# Mutating a nanobody against an Spx/MgsR family regulator

The target was a transcriptional regulator of the Spx/MgsR family. The site examined was a mostly helical surface bordered by loops.

Target sequence: MSYLFVEYPKCTTCKRAKKWLDDHEVDYEDRHIVEKNPTAEELQKWIEKSELPIKKFFNTSGILYKEMNLSQKLKTLSEEEQIELLATNGMLVKRPILVGEDFVLVGFRDEAVWKETLKVNND

Starting nanobody sequence: QLQLVESGGGLVQAGGSLRLSCTASGSTNSMGWFRQGPGKEREFVAYILLGSGDIYYADSVKGRFTISRDNAKNTLYLQMNSLKSEDTAVYYCAAVYKRNGRLYRVWGKGTRVTVSS

Predicted starting complex, target first:
Amino acid sequence: MSYLFVEYPKCTTCKRAKKWLDDHEVDYEDRHIVEKNPTAEELQKWIEKSELPIKKFFNTSGILYKEMNLSQKLKTLSEEEQIELLATNGMLVKRPILVGEDFVLVGFRDEAVWKETLKVNND
Amino acid sequence: QLQLVESGGGLVQAGGSLRLSCTASGSTNSMGWFRQGPGKEREFVAYILLGSGDIYYADSVKGRFTISRDNAKNTLYLQMNSLKSEDTAVYYCAAVYKRNGRLYRVWGKGTRVTVSS
């Protein structure tokens, strides 16, 4: 099984997640979040599959998020409009993202979520 | 398949102005401008959500650039005033449109803007 790993190579969190995947011998396709940024169609599907609030897909600590004043603006935008914004620039999108057949994981703050989802702990 | 055609790029002296145009071949949900300078990554310039009418600008262009549209022509404009040498870039139009419940993004080919001192 090969997963899709969407990441920004210069991001420290992405580097940690990539090392974690490699250390646990997880097969994945590596995709650059800026050079091959997520499309509106992909984001729509990933958000549905993740069952997470759409805000979790925004890079809320990023410079672009702050420059666009999205902390206020998102309160008034529809989910469709938020997906349109996410699709404009990969730097708006929270990273890393791991896409599987039955899951989408966003961010790598707590590796325990990744361990449980991938069942790598005892296999 | 939606197509975007940019125009209006060219050579201009610092302090000058240009107006870029982007015409879409059909209806769009949102449109905007990005740019890529020499040796740099593509960066956000300005964007409009056509449903809400909300407009966003990068900090580097606020007060100098204005995004607008002509609804009848499906055309987006970028008025660039007080141009600086650091505004030199290829400017790309981008749009998102909806088809059969799905959202798609497209890019234009780009139009070059060169600001000379």
């Amino acid at each position: 099984m090969s997963y899709l790993f969407v990441e920004y190579p210069k991001c420290t969190t992405c580097k940690r997640a990539k090392k974690w995947l490699d250390d646990h011998e997880v097969d994945y396709e590596d995709r650059h979040i800026v050079e091959k940024n997520p499309t509106a169609e992909e984001l729509q599907k990933w958000i549905e599959k993740s069952e997470l609030p759409i805000k979790k897909f925004f890079n809320t600590s990023g410079i672009l998020y702050k420059e666009m004043n999205l902390s206020q603006k998102l309160k008034t935008l529809s989910e469709e409009e938020q997906i349109e914004l996410l699709a404009t620039n990969g730097m708006l999108v929270k990273r890393p993202i791991l896409v599987g057949e039955d899951f989408v994981l966003v961010g790598f703050r707590d590796e325990a979520v990744w361990k449980e989802t991938l069942k790598v702990n005892n296999d | 398949q939606l197509q975007l055609v940019e125009s209006g790029g060219g050579l201009v002296q610092a302090g000058g102005s240009l107006r870029l145009s982007c015409t879409a071949s059909g209806s769009t949900n949102s449109m905007g401008w990005f740019r890529q300078g020499p040796g740099k990554e593509r960066e956000f310039v300005a964007y409009i959500l056509l449903g809400s009418g909300d407009i966003y600008y990068a900090d580097s262009v606020k007060g100098r650039f204005t995004i607008s549209r002509d609804n009848a022509k499906n055309t987006l404009y970028l008025q660039m005033n007080s141009l600086k040498s650091e505004d030199t870039a290829v400017y790309y139009c981008a749009a998102v449109y909806k088809r059969n419940g799905r959202l798609y993004r497209v890019w234009g080919k780009g139009t070059r803007v060169t600001v000379s001192s």

All structures and outcomes below were predicted rather than measured, and real binding may differ. Residues are numbered sequentially along each chain, not by an antibody scheme. Every mutation was made in the nanobody, and each mutant was compared with the template, the best design up to that point.

## D54P + V96T

The first mutant altered D54 in CDR2 and V96 at the base of CDR3. Neither had assignable contacts, because the starting nanobody could not be placed reliably on the target. The pair was predicted to be deleterious. Placement stayed uncertain, so no contact explained the loss.

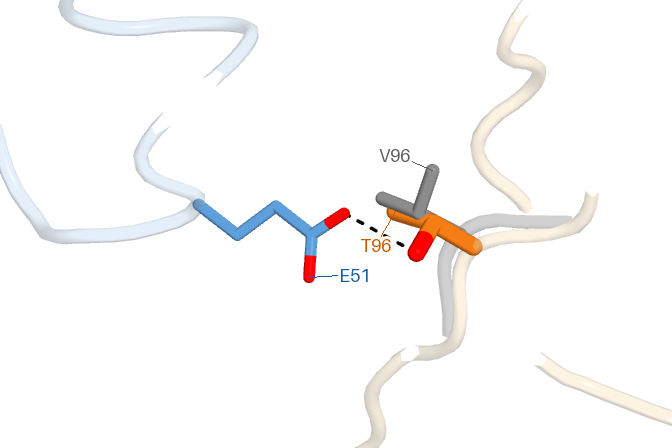
V96T near target E51, with the old binder laid onto the new pose; old side chains are gray, new ones orange and target residues blue. Only one of the repeated predictions is pictured each time, with dashes for its possible hydrogen bonds; the description keeps to bonds found in a majority of the models.

## L49Y + V96W

Large aromatics replaced two aliphatic residues, L49 in CDR2 and V96. The mutant ranked lower and had no dependable pose. Added bulk may have been unfavorable at either position.

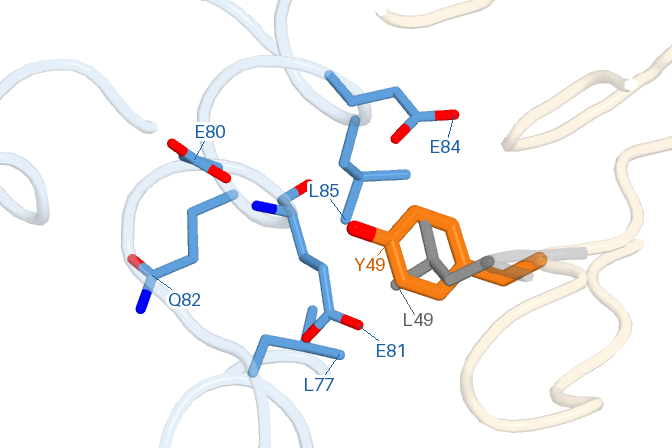
L49Y among target L77, E81, E84 and L85.

## N29S

In CDR1, N29 was shortened to serine, another polar residue. The mutation was predicted to be neutral, left the pose unresolved and was not retained.

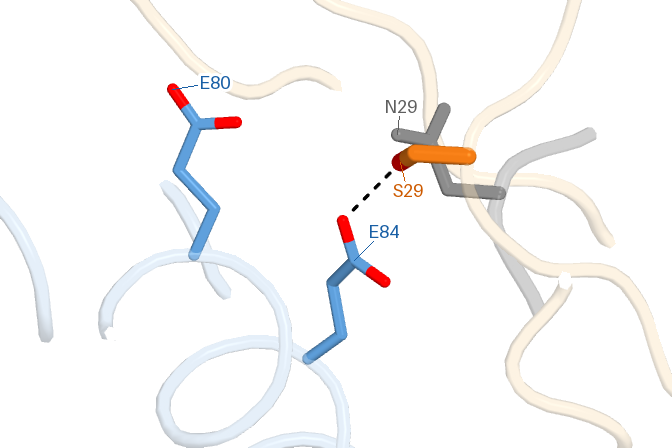
N29S beside target E80 and E84.

## N29Y

The same asparagine was exchanged for tyrosine. This mutant ranked lower. A large ring seemed less acceptable than a small polar group, although no reliable contacts showed why.

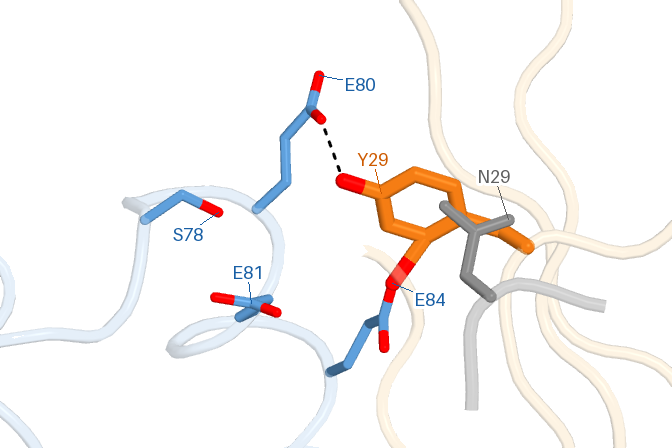
N29Y near target S78, E80, E81 and E84.

## V96N

Hydrophobic V96 was replaced on its own by a polar amide. The change was predicted to be deleterious. The pose remained doubtful, but the result suggested a preference for nonpolar character here.

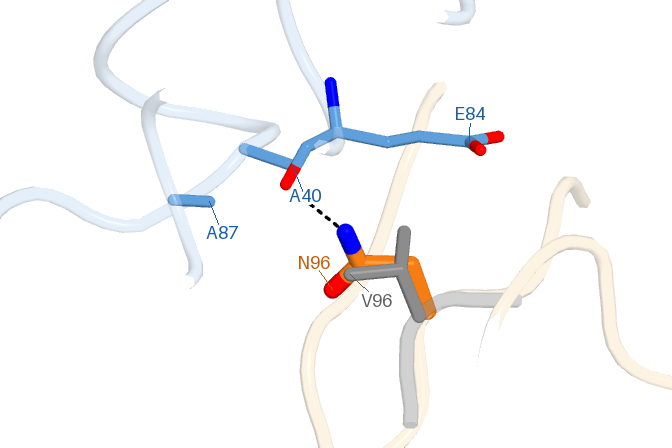
V96N with target A40, E84 and A87.

## S52A + D54V

These mutations stripped CDR2 of the S52 hydroxyl and the D54 carboxylate. The mutant ranked lower, again without a trustworthy placement. Either polar group might have mattered.

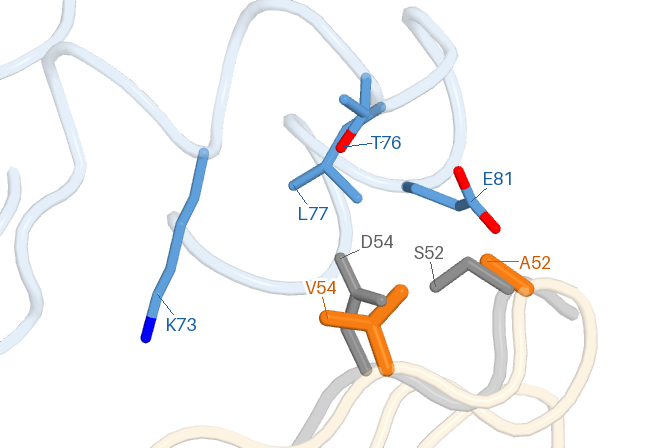
S52A + D54V near target K73, T76, L77 and E81.

## G51V + L103S

Flexible G51 in CDR2 gained a branched side chain, while L103 in CDR3 became small and polar. The combination was predicted to be deleterious. With the complex still ill defined, the cause could not be traced.

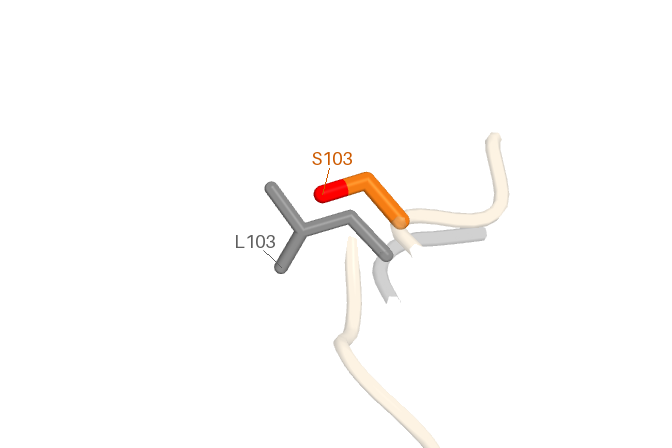
L103S, with the old binder laid onto the new pose and no target residue close enough to draw.

## Y47Q + V96R

Y47, just before CDR2, lost its ring, and V96 became a long, positively charged residue. The mutant ranked lower, and no credible interface emerged to account for it.

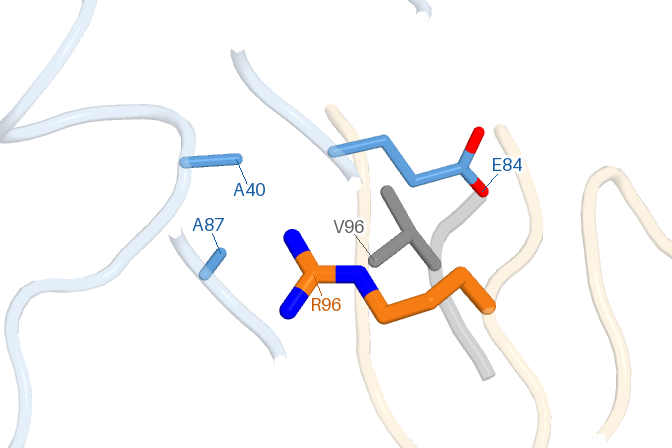
V96R near target A40, E84 and A87.

## L49V

L49 was shortened to valine, preserving its hydrophobic character. This was predicted to be deleterious. Leucine's reach or shape may have mattered, though the pose was too uncertain to tell.

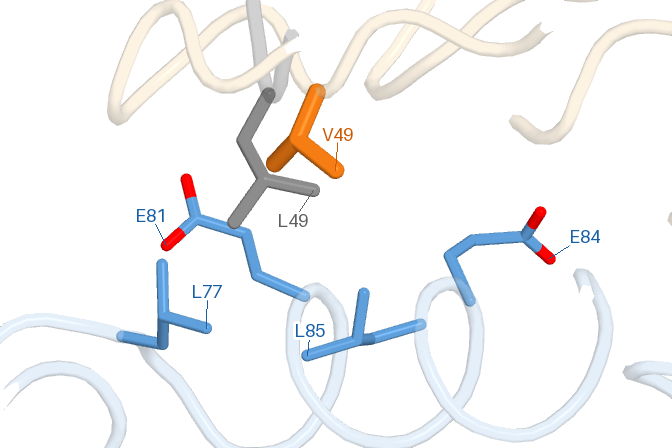
L49V with target L77, E81, E84 and L85.

## N29R + G51E

With the starting sequence still the template, N29 received a positive charge and G51 a negative one. The mutant ranked far higher and became the new template.

A defined pose appeared, in which binder R29 formed salt bridges with target E80 and E84. Binder E51 lay against target E81, an awkward pairing of like charges. Arginine's attraction to this acidic helix was a plausible source of the gain, but neither mutation was tested alone.

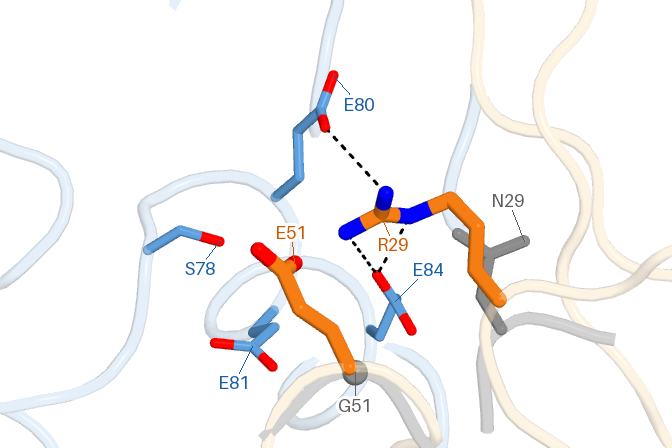
N29R + G51E beside target S78, E80, E81 and E84.

## R29N + R105Q

R29, which paired with target E80 and E84, reverted to asparagine. In CDR3, R105, which hydrogen-bonded to the backbone of target A87, became glutamine. The modelled interface improved, and both mutations were carried forward.

Binder N29 only grazed the two glutamates, while its neighbor S30 settled against target E84. Binder Q105 hydrogen-bonded to the backbone of target A40. The R29 salt bridges thus appeared dispensable, and glutamine may have fitted its surroundings better, although the two effects could not be separated.

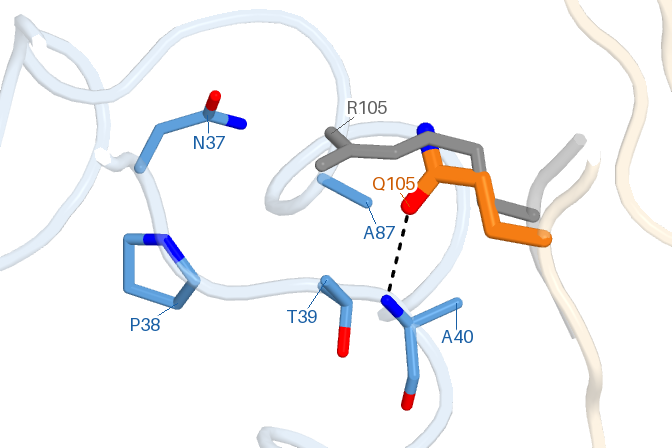
R105Q near target T39, A40 and A87.

## E51K

Binder E51, still resting against the similarly charged target E81, was switched to lysine. The reversal was predicted to be strongly beneficial and entered the template.

K51 made only marginal contact with target E81, so the gain probably reflected relief of repulsion and a better overall charge match, rather than a new salt bridge. Elsewhere, binder N29 hydrogen-bonded to target E84, and binder F34 met target N89. Binder E41 left target E35, another like charge, and hydrogen-bonded to target Y8. Binder V96 lost its contact with target A40.

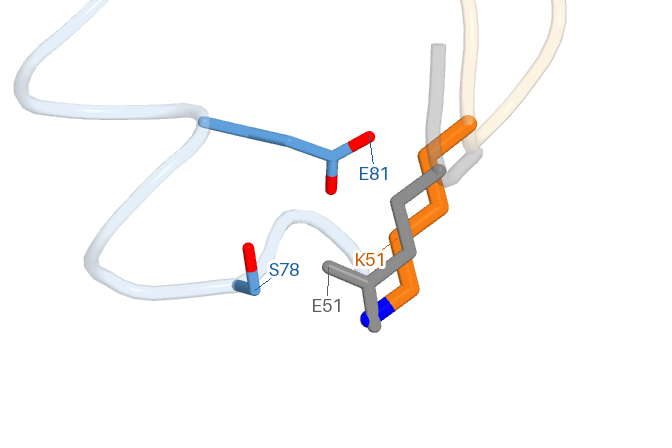
E51K beside target S78 and E81.

## S52T + D54L

S52, hydrogen-bonded to target E81 through both backbone and side chain, became threonine. D54, salt-bridged to target K73, became leucine. The modelled interface deteriorated.

T52 touched target L77 and kept a hydrogen bond to E81 but lost the backbone bond, while L54 merely lay against target K73. Binder E41 also slipped from target Y8 back toward E35. Losing the charge pair was a likely cost, though threonine may have contributed.

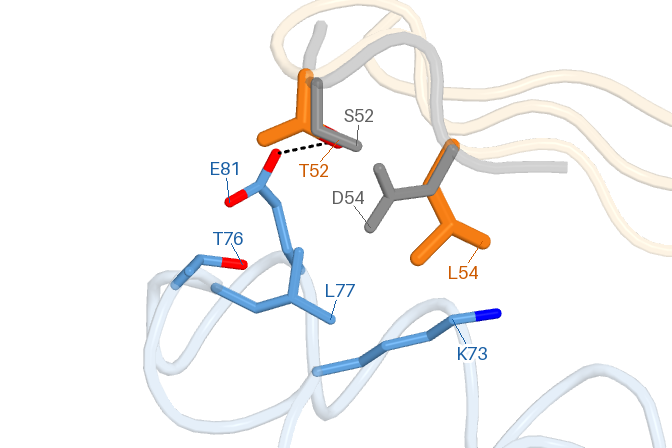
S52T + D54L with target K73, T76, L77 and E81.

## L103V

Binder L103 nestled against target Q44, E80 and I83, and its backbone hydrogen-bonded to Q44. Replacing it with valine was predicted to be strongly deleterious. The nanobody could no longer be placed with confidence. Valine is shorter and branches closer to the backbone, so it probably could not fill this space between two target helices.

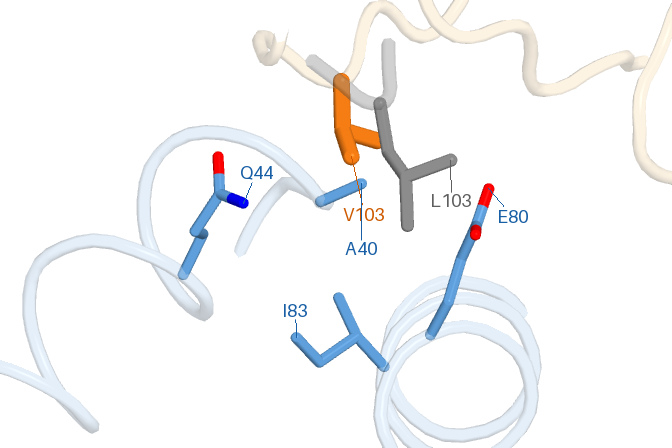
L103V among target A40, Q44, E80 and I83.

## S52N + Y56F

S52, the partner of target E81, became asparagine, and Y56, which lay on target M68 and L70, lost its hydroxyl. The pair was predicted to be neutral, leaving the template unchanged.

N52 still hydrogen-bonded to target E81, though no longer through its backbone. F56 kept both hydrophobic partners and also reached target K73 and L85, suggesting that the ring mattered more than the hydroxyl.

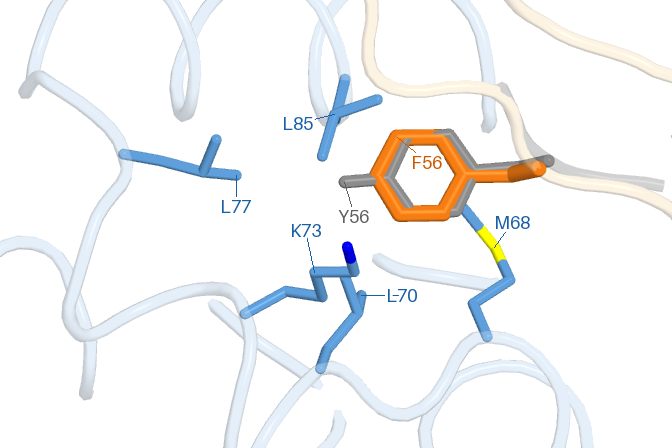
Y56F with target M68, L70, K73, L77 and L85.

## S52R

Arginine replaced the serine that bonded to target E81. The mutant ranked about level with the template and was not adopted. R52 leaned on target E81 and hydrogen-bonded to target T76, perhaps offsetting the bonds it had given up.

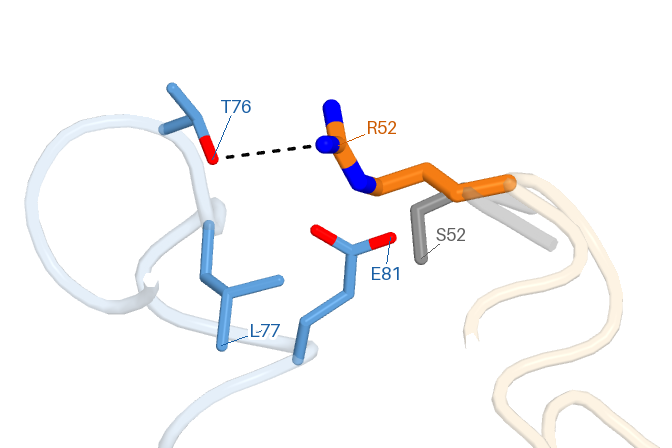
S52R near target T76, L77 and E81.

## D54Q + Q105L

D54, the charge partner of target K73, became glutamine. Q105, which touched target T39 and bonded to the A40 backbone, became leucine. The modelled interface deteriorated sharply, and the template was kept.

Q54 now rested on target L77 and L105 on target T88, with neither polar interaction preserved. Framework contacts with target Y8 and N89 also disappeared. New hydrogen bonds to target K73 and E67 apparently could not compensate, but each mutation's share of the loss was unknown.

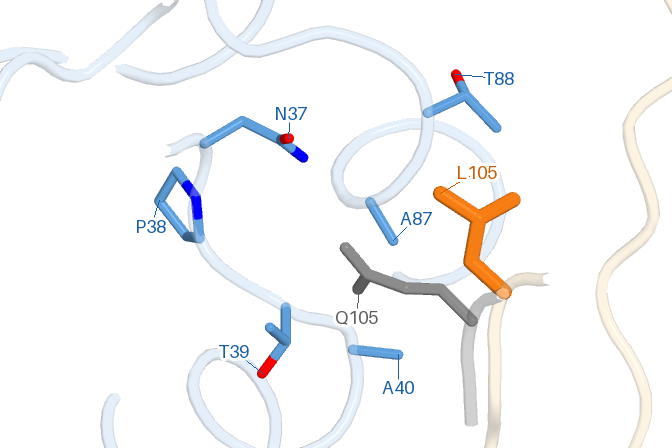
Q105L near target T39, A40, A87 and T88.

## The resulting design and the target's preferences

The best design was the template obtained with E51K. It ranked far above the start and had a confidently predicted interface, yet its only net changes were G51K + R105Q.

Final sequence: QLQLVESGGGLVQAGGSLRLSCTASGSTNSMGWFRQGPGKEREFVAYILLKSGDIYYADSVKGRFTISRDNAKNTLYLQMNSLKSEDTAVYYCAAVYKRNGRLYQVWGKGTRVTVSS

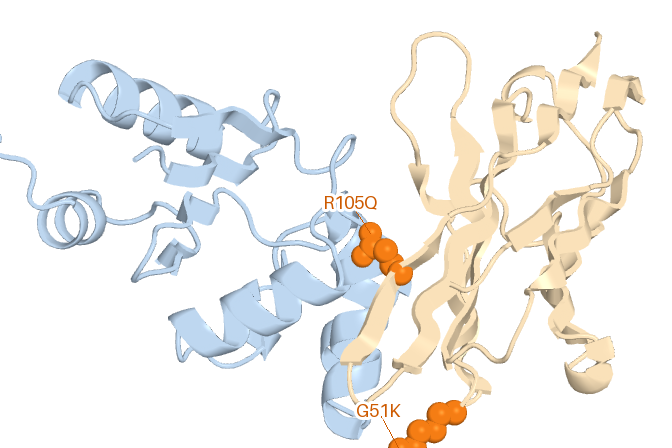
The final complex, with the target pale blue, the binder pale orange and the G51K and R105Q side chains as orange spheres.

The predictions favored a binder that complemented the acidic helix bearing target E80, E81 and E84. Binder K98 paired with E80, S52 bonded to E81, and N29 and S30 bonded to E84. Lysine was much preferred to glutamate at binder position 51, whereas position 52 tolerated other polar side chains. Acidic residues still had a place opposite lysines, with binder D54 meeting target K73 and binder E41 meeting target K10.

The models also favored closely fitted nonpolar side chains, most clearly leucine at binder position 103, against target Q44 and I83. Binder F44 and an aromatic ring at 56 covered the patch around target M68, while binder Y47 and L49 met target L85. At binder position 105, glutamine supplied a hydrogen bond to the target backbone.

The predictions argued against an acid at binder position 51 and against shortening L103. They also disfavored replacing D54 or putting leucine at 105, although these changes were only tested in pairs. Keeping L49 and V96 was favored too, on the weaker evidence of mutants whose poses were uncertain.